# Side-chain replacements in a minibinder for 3-deoxy-D-manno-octulosonate 8-phosphate phosphatase

The target was 3-deoxy-D-manno-octulosonate 8-phosphate phosphatase from the FCB group of bacteria.

Target sequence: MIDLSGTRLLALDVDGVLTDGGLYYGPDGVVLRFSAEDGAGLVALREMDYSVALVSFRDFPAARRRAADLGIDLLCLGSADKESALRKLCGLLSISCGQALFMGDGLMDLPAIRTAGIGACPCDAHPEVRAVCDIVTSRPGGRGAVREVADMILGRTQDG

Starting binder sequence: GLARLLRDFRAAARRLQARFGARAILILGEEDGRPTATLRFVDMRGNPDREELRREAREAYIAIRDRFRRENPEDVRWTFIFVTPDGDIETEVD

Predicted structure:
């Protein structure tokens, strides 16, 4: 029974959260596979003007394109320091980090997860990440994990 | 600080979004250890005059730069990108 009513930002890692962690090397660059189900959840949040941001060590054109398709207008790309990225996003939005939910899957995400008010991860995340998160989804990364978190946010907001 | 500068940058984006019917995407990143901030404008209505776009981007940049110089002008690389049917227009900034 996690209370998400005070949460104002959903910050998402890309690799292993929006994707299953797979990288496909094509003739025009890296190809990423995204879940349409996750996309539907994120679109629903954005249609309610709920703040969503992508935070990724990698800066792939595929992630930029996905964000544009989903109406996601805040990206922090190309930096391993995800705690600093989260603090910048919270400052930009004039919220405390305690009002953010950070969803990650790997050890690099731990500093941001610890800084956020709510930590979340997919069921196939690194064991150390799963051990500290408030939310461990039943669905794996790139296959509904993000949709599950989006639904939790939407349900809690509507009950208010 | 940097949060205020980013809010000013995004506010300038909202004015350009309203004028050109665009959606702005703020991309924060890093290049050679140096922070970057990019506003990428997509889905602009029609085909706005390229000289007008450059002028509007320059004016928005100058307003931010003046505040930025007081706080840390050399720490962040700023870019405006307009995606148009005739190709992208990138602002020439320091």
């Amino acid at each position: 029974m996690i209370d998400l009513s005070g949460t104002r930002l959903l910050a998402l890692d890309v690799d292993g959260v929006l994707t299953d962690g797979g990288l496909y090397y094509g003739p025009d660059g890296v190809v990423l596979r995204f879940s349409a189900e996750d996309g539907a959840g994120l679109v629903a949040l954005r249609e309610m003007d709920y703040s969503v941001a992508l935070v990724s060590f990698r800066d792939f054109p595929a992630a930029r394109r996905r964000a544009a398709d989903l109406g996601i207008d805040l990206l922090c790309l190309g930096s391993a320091d995800k705690e600093s990225a989260l603090r910048k996003l919270c400052g930009l939005l004039s919220i405390s980090c305690g009002q953010a939910l950070f969803m990650g899957d790997g050890l690099m995400d731990l500093p941001a997860i610890r800084t956020a008010g709510i930590g979340a991860c997919p069921c196939d995340a690194h064991p150390e990440v799963r051990a500290v998160c408030d939310i461990v989804t039943s669905r794996p990364g790139g296959r509904g994990a993000v949709r599950e978190v989006a639904d939790m946010i939407l349900g809690r907001t509507q009950d208010g | 600080g940097l949060a205020r500068l980013l809010r000013d940058f995004r506010a300038a984006a909202r004015r350009l979004q309203a004028r050109f019917g665009a959606r702005a995407i703020l991309i924060l990143g890093e290049e050679d250890g140096r922070p970057t901030a990019t506003l990428r404008f997509v889905d602009m209505r029609g085909n706005p005059d390229r000289e007008e776009l450059r002028r509007e981007a320059r004016e928005a940049y100058i307003a931010i730069r003046d505040r930025f110089r007081r706080e840390n002008p050399e720490d962040v690389r700023w870019t405006f990108i307009f995606v148009t049917p005739d190709g992208d227009i990138e602002t020439e900034v320091d």

All structures and binding outcomes described here were computed, and none was measured.

## 1. A24R

The replacement A24R was predicted to be very harmful. A24, in the binder's first strand, had only grazed target D73, and with arginine there the binder could not be placed reliably on the target. So slight a contact explained little, although the site may have lacked room for a long, charged side chain. The starting design remained the parent sequence.

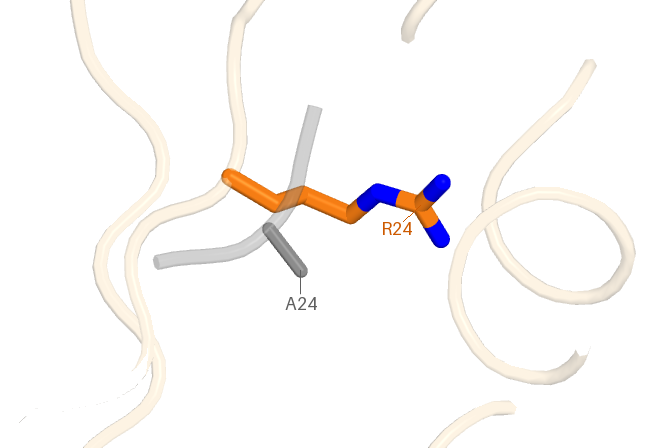
Close-up of A24R, with the old side chain in gray and the new in orange; target residues, otherwise blue, are too distant to appear. The close-ups each come from a single predicted structure, whose polar contacts are dashed; the discussion ignores those that don't recur across predictions.

## 2. L6G and L26A

A variant combining L6G and L26A ranked far worse, gave no dependable complex and was discarded. Binder L6, in the first helix, had brushed target L92. Binder L26, in the first strand, had formed backbone hydrogen bonds with target D73 and L75 while packing against L74. Both replacements removed nonpolar bulk, and glycine also tends to destabilize helices, so either could have been responsible.

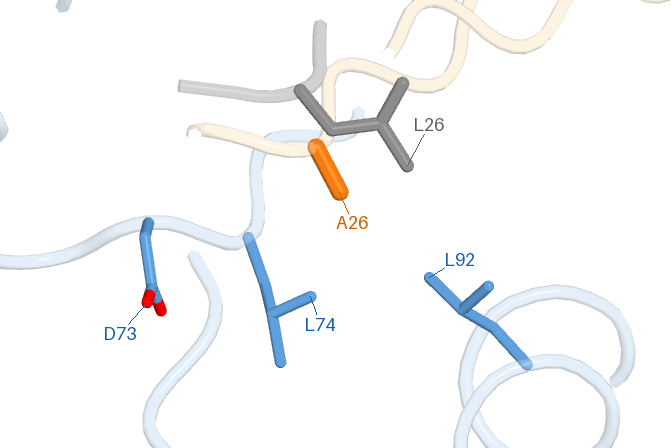
L26A beside target D73, L74 and L92.

## 3. A3Y and R10M

Together, A3Y and R10M in the first helix were predicted to be harmful. Tyrosine rested on target G91, as alanine had. Methionine preserved the packing of binder R10 on target L92, but lost its contact with L74 and its salt bridge to D73. Binder R7 also let go of target G91 and L92. The missing charge pair was a plausible but unisolated cause, and neither replacement was kept.

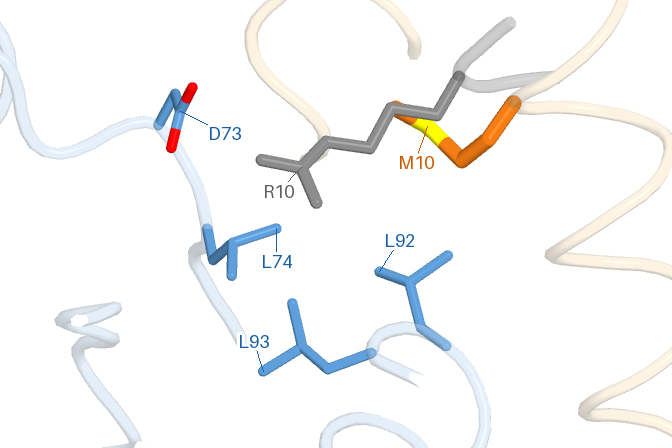
R10M with target D73, L74, L92 and L93.

## 4. R7N

On its own, R7N ranked worse than the parent sequence. From the first helix, R7 had hydrogen-bonded to the backbone of target G91 and lain against L92, whereas the shorter asparagine made no lasting contact. Binder L2 and A3 also lost their packing, and R10 its salt bridge to target D73, suggesting that the whole helix sat differently. Arginine was retained.

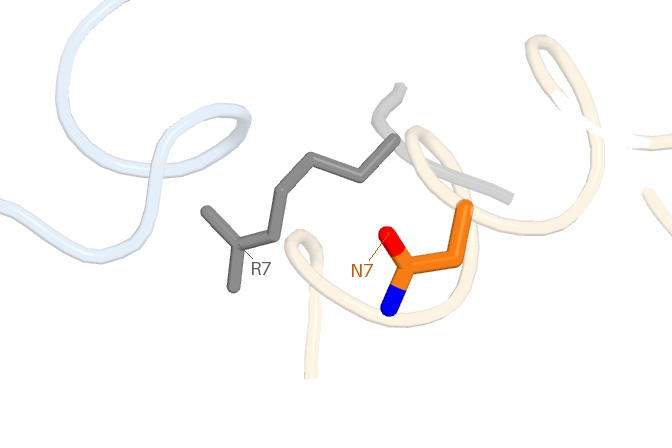
R7N, with the old binder superimposed on the new pose and no target residue near enough to draw.

## 5. R10K and L26F

The pair R10K and L26F was predicted to be strongly harmful and was dropped. No trustworthy arrangement of the two proteins emerged. Lysine kept the positive charge but may not have reached target D73 as arginine did, while phenylalanine may have been too bulky for leucine's place against target L74. The two effects could not be separated.

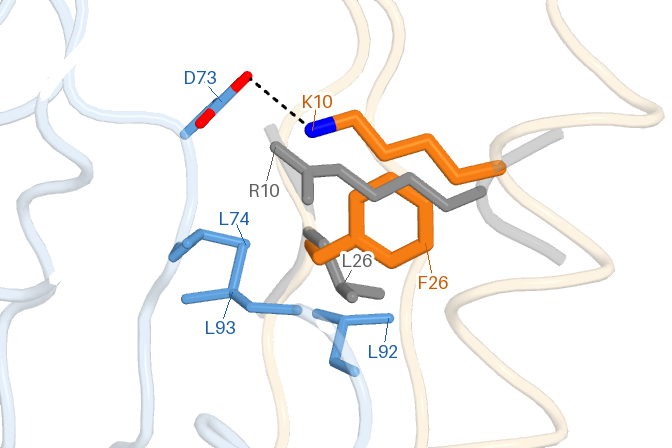
L26F and R10K near target D73, L74, L92 and L93.

## 6. L6I and I27L

With L6I and I27L, the binder ranked far worse and its position on the target became uncertain. Binder L6 had only skimmed target L92, but I27, in the first strand, had packed against target R64, L75 and L77. Isoleucine branches at the β-carbon and favors strands, whereas leucine favors helices, so each replacement may have suited its backbone less well. The parent sequence stood.

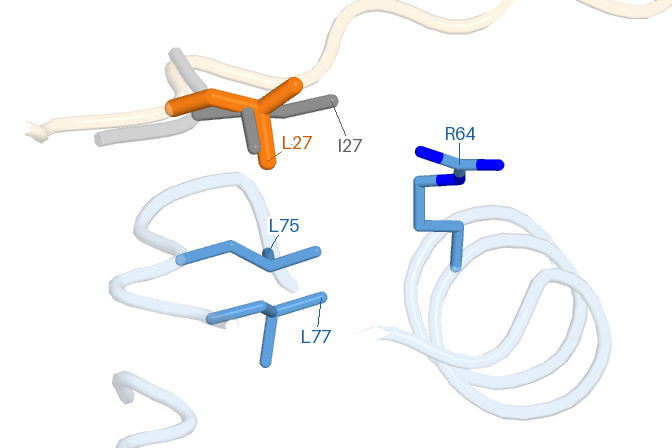
I27L alongside target R64, L75 and L77.

## 7. R10E and I27L

Combining R10E with I27L was predicted to be very harmful, and no reliable complex was obtained. Glutamate put a negative charge where binder R10 had paired with target D73, making repulsion a reasonable inference. However, I27L might again have disturbed the packing on target R64, L75 and L77. Neither was carried forward.

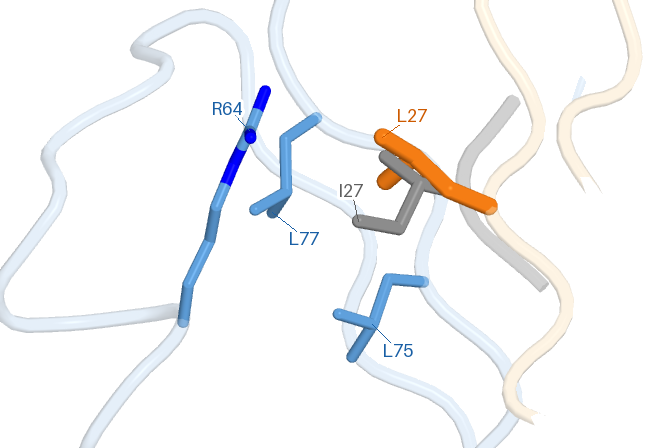
I27L in this variant, with target R64, L75 and L77.

## 8. L28I

L28I was predicted to be harmless, ranking about level with the parent sequence. Like leucine, isoleucine at this first-strand position made backbone hydrogen bonds to target L75 and L77 and packed against C76. Only the contact of binder R10 with target L92 disappeared. Another aliphatic side chain of the same size apparently supported the strand pairing, but it offered no gain and was not adopted.

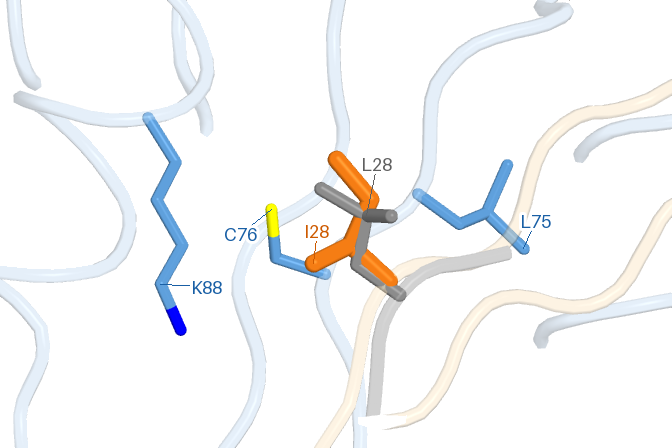
L28I next to target L75, C76 and K88.

## 9. R23N and L28N

The variant carrying R23N and L28N ranked far worse, could not be positioned with confidence and was set aside. Binder R23 had hydrogen-bonded to the backbone of target A68, which asparagine may have been too short to reach. At binder position 28, a polar residue with little preference for strands could have upset both the packing on target C76 and the adjoining backbone pairing.

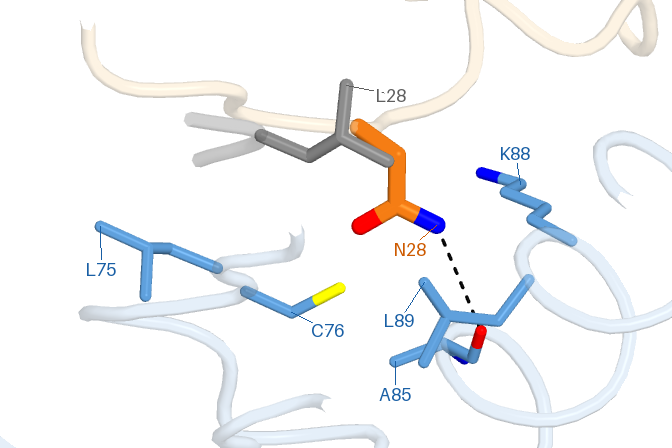
L28N among target L75, C76, A85, K88 and L89.

## 10. G29Q

In the first strand, G29Q was predicted to be harmful. Glycine had scarcely met target L77, whereas glutamine packed against it and hydrogen-bonded to target D59. Meanwhile, binder L2 and L6 gained packing on target L92, but the helix lost contacts with target K88 and G91. This mixed exchange did not clearly explain the outcome, and glycine stayed.

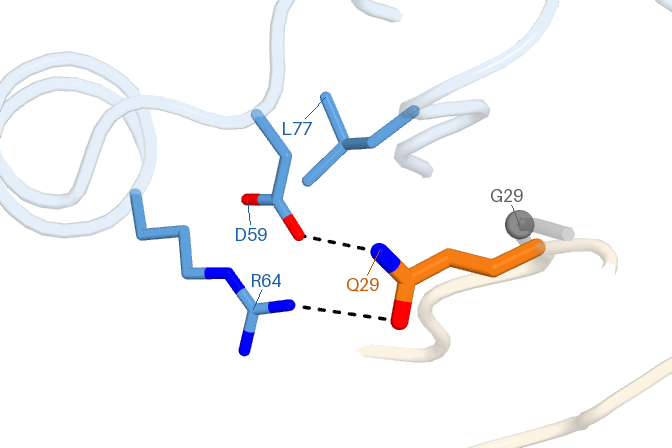
G29Q with target D59, R64 and L77.

## 11. I25L

The I25L variant ranked far better and became the parent sequence. Isoleucine in the first strand had touched target A68 and D73. Leucine instead packed against R64 and A68 in a target helix and L75 in the neighboring target strand. A side chain unbranched at the β-carbon probably reached more easily between these elements.

The binder's first helix changed its contacts too. L2 moved from target K88 to G91 and L92, and binder L5 gained packing on L92. Binder A3 and R7 gave up their interactions with target G91, which were evidently dispensable in this arrangement.

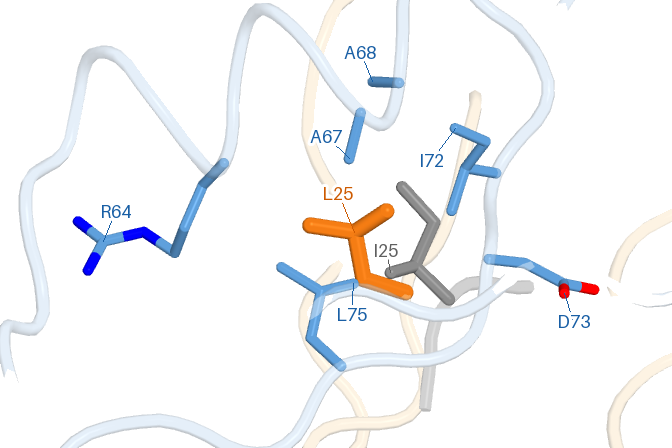
I25L amid target R64, A67, A68, I72, D73 and L75.

## 12. L6H

L6H ranked worse than the new parent sequence and was not kept. In that parent, binder L6 lay against target L74, L92 and L93. Histidine hydrogen-bonded to the backbone of L92 and still packed on that residue, but lost the other leucines. Here the polar bond seemed not to repay the loss of nonpolar contact.

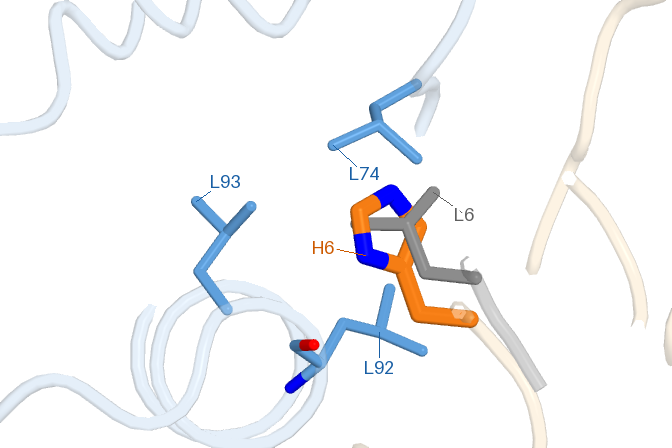
L6H beside target L74, L92 and L93.

## 13. A12K and L25I

A12K together with the reversion L25I was predicted to be very harmful. Binder position 12, in the first helix, made no persistent target contact with either side chain. Isoleucine at position 25 kept target A68 and L75 but lost R64, and binder L26 and L28 also shed packing contacts. Given variant 11, the reversion was the likelier cause, though lysine may have contributed. The parent sequence was unchanged.

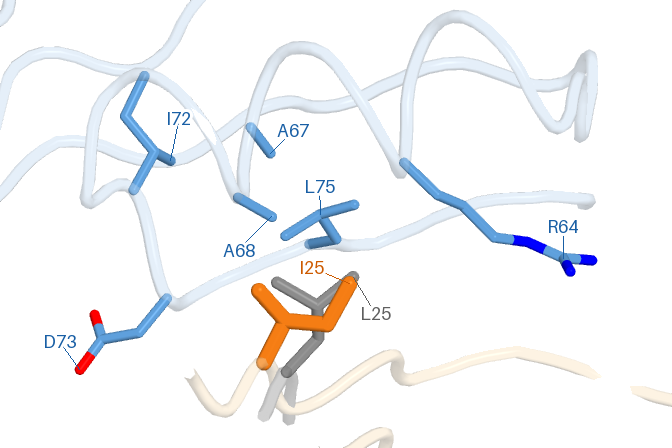
L25I with target R64, A67, A68, I72, D73 and L75.

## 14. L25Q

The replacement L25Q was predicted to be harmless, with no clear change in rank. Glutamine still packed on target A68 and L75, and exchanged leucine's packing on R64 for a hydrogen bond to its backbone. Binder L2 gained target K88, while binder L28 lost target L92. Leucine and glutamine both lack a β-branch and both reached R64, suggesting that shape mattered more here than hydrophobicity. Leucine remained in place.

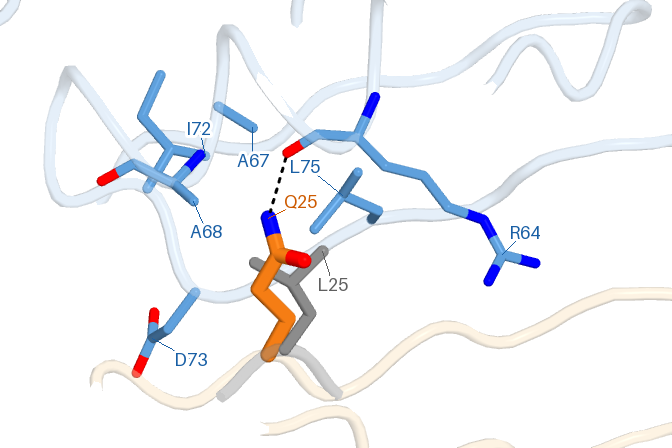
L25Q near target R64, A67, A68, I72, D73 and L75.

## 15. R40W and E90D

Introduced together, R40W and E90D were predicted to be helpful, and both entered the parent sequence. In the binder's second strand, R40 had packed against target R64, bringing like charges close. Tryptophan kept that contact without the charge and extended it to target A68, although binder L28 lost its packing on target C76.

Position 90, in the binder's fourth strand, had no stable target contact before or after. Relief of repulsion and broader packing by the indole ring therefore offered the simplest explanation, but R40W was never tested alone.

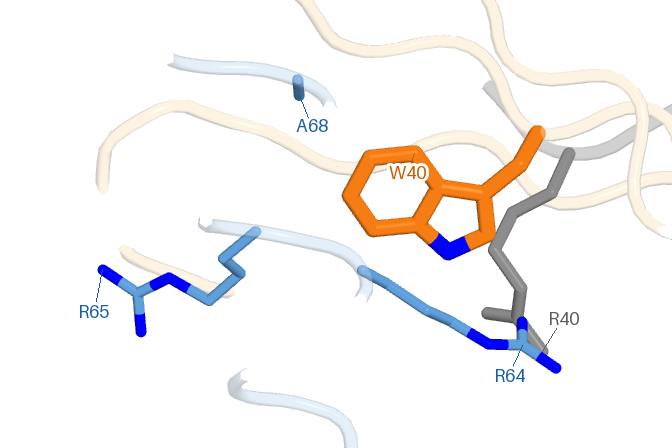
R40W against target R64, R65 and A68.

## 16. R10V

R10V ranked far worse than the updated parent sequence. Binder R10 had formed a salt bridge with target D73, despite lying near the positive charge of target R46. Valine made no consistent contact. Losing the long, charged side chain probably outweighed any relief from repulsion, and valine's low helix propensity may have added to the cost. Arginine was kept.

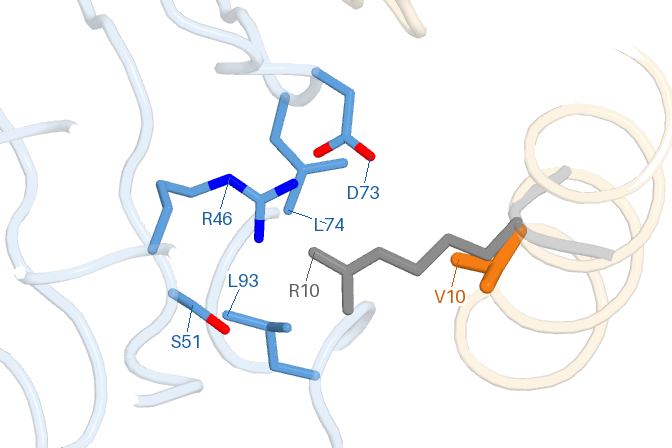
R10V with target R46, S51, D73, L74 and L93.

## 17. L6K and I27V

The combination of L6K and I27V was predicted to be severely harmful, leaving no credible binding arrangement. Lysine introduced a charge where binder L6 had met the nonpolar target residues L92 and L93. Valine preserved the β-branch of binder I27 but offered less surface to target R64, L75 and L77. Either could have accounted for the result, and both were rejected.

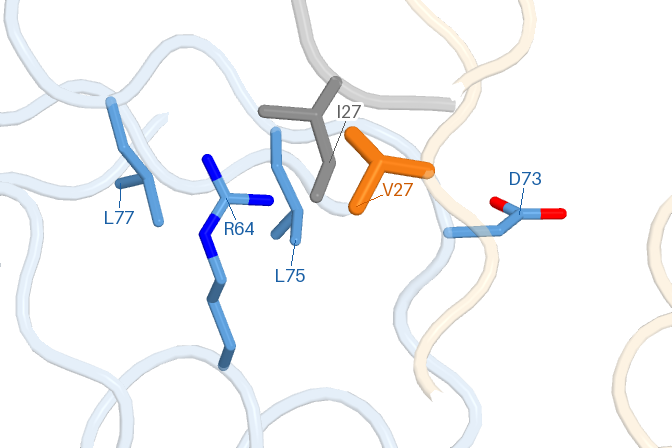
I27V alongside target R64, D73, L75 and L77.

## 18. L6H and P85A

A variant with L6H and P85A ranked about the same as the parent sequence and did not displace it. Histidine kept leucine's packing on target L92, traded L93 for L74 and hydrogen-bonded to the L92 backbone. Binder position 85, in a loop, made no lasting target contact in either form, and binder R10 lost its salt bridge to target D73.

The contact with L74 might explain why histidine fared better than in variant 12, but the parent sequence differed and P85A was also present. The salt bridge, at least in this setting, could be lost without a clear penalty.

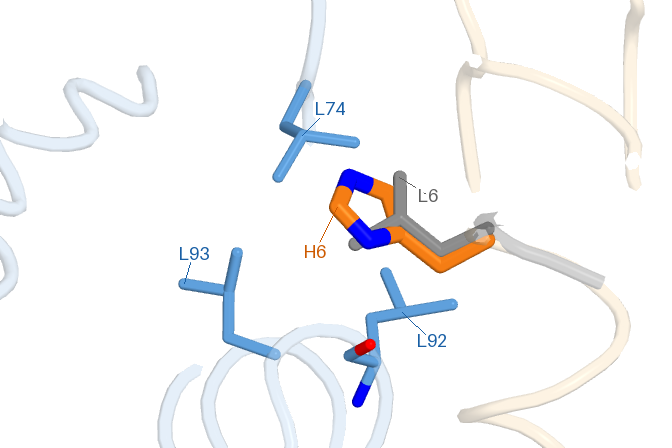
L6H in this variant, with target L74, L92 and L93.

## The final design and the target's preferences

The best design was variant 15, which carried I25L, R40W and E90D. It ranked far better than the starting design, and its interface was predicted with confidence.

Final binder sequence: GLARLLRDFRAAARRLQARFGARALLILGEEDGRPTATLWFVDMRGNPDREELRREAREAYIAIRDRFRRENPEDVRWTFIFVTPDGDIDTEVD

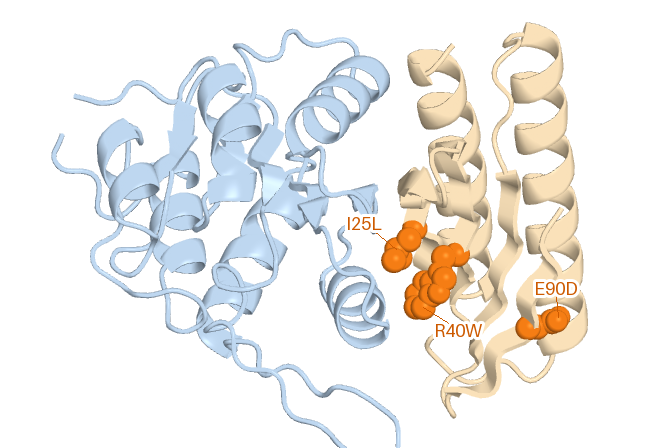
The whole final complex, with the target in pale blue, the binder in pale orange and side chains that differ from the start as orange spheres.

The predictions favored a binder that paired its first strand with the target's, through backbone hydrogen bonds from binder L26 and L28 to target D73, L75 and L77. Aliphatic side chains accompanied this pairing: leucine at position 26, isoleucine at 27, and leucine or isoleucine at 28. Other residues there appeared only in much poorer variants, always alongside a second replacement.

Against target R64 and A68, the predictions favored leucine or glutamine over β-branched isoleucine at binder position 25, and probably a neutral aromatic side chain over arginine at 40. Binder R23 added a hydrogen bond to the target A68 backbone. In the binder's first helix, L2, L5 and L6 covered target L92, while F9 and R10 met target D73. Arginine at 10 outranked every variant that replaced it, and histidine at 6 was tolerated in only one setting.

The changes to avoid, according to these predictions, were isoleucine at binder position 25, valine at 10, asparagine at 7, and enlargement of A24 to arginine or G29 to glutamine. With less certainty, they also argued against shrinking or charging the nonpolar side chains that faced the target's leucines.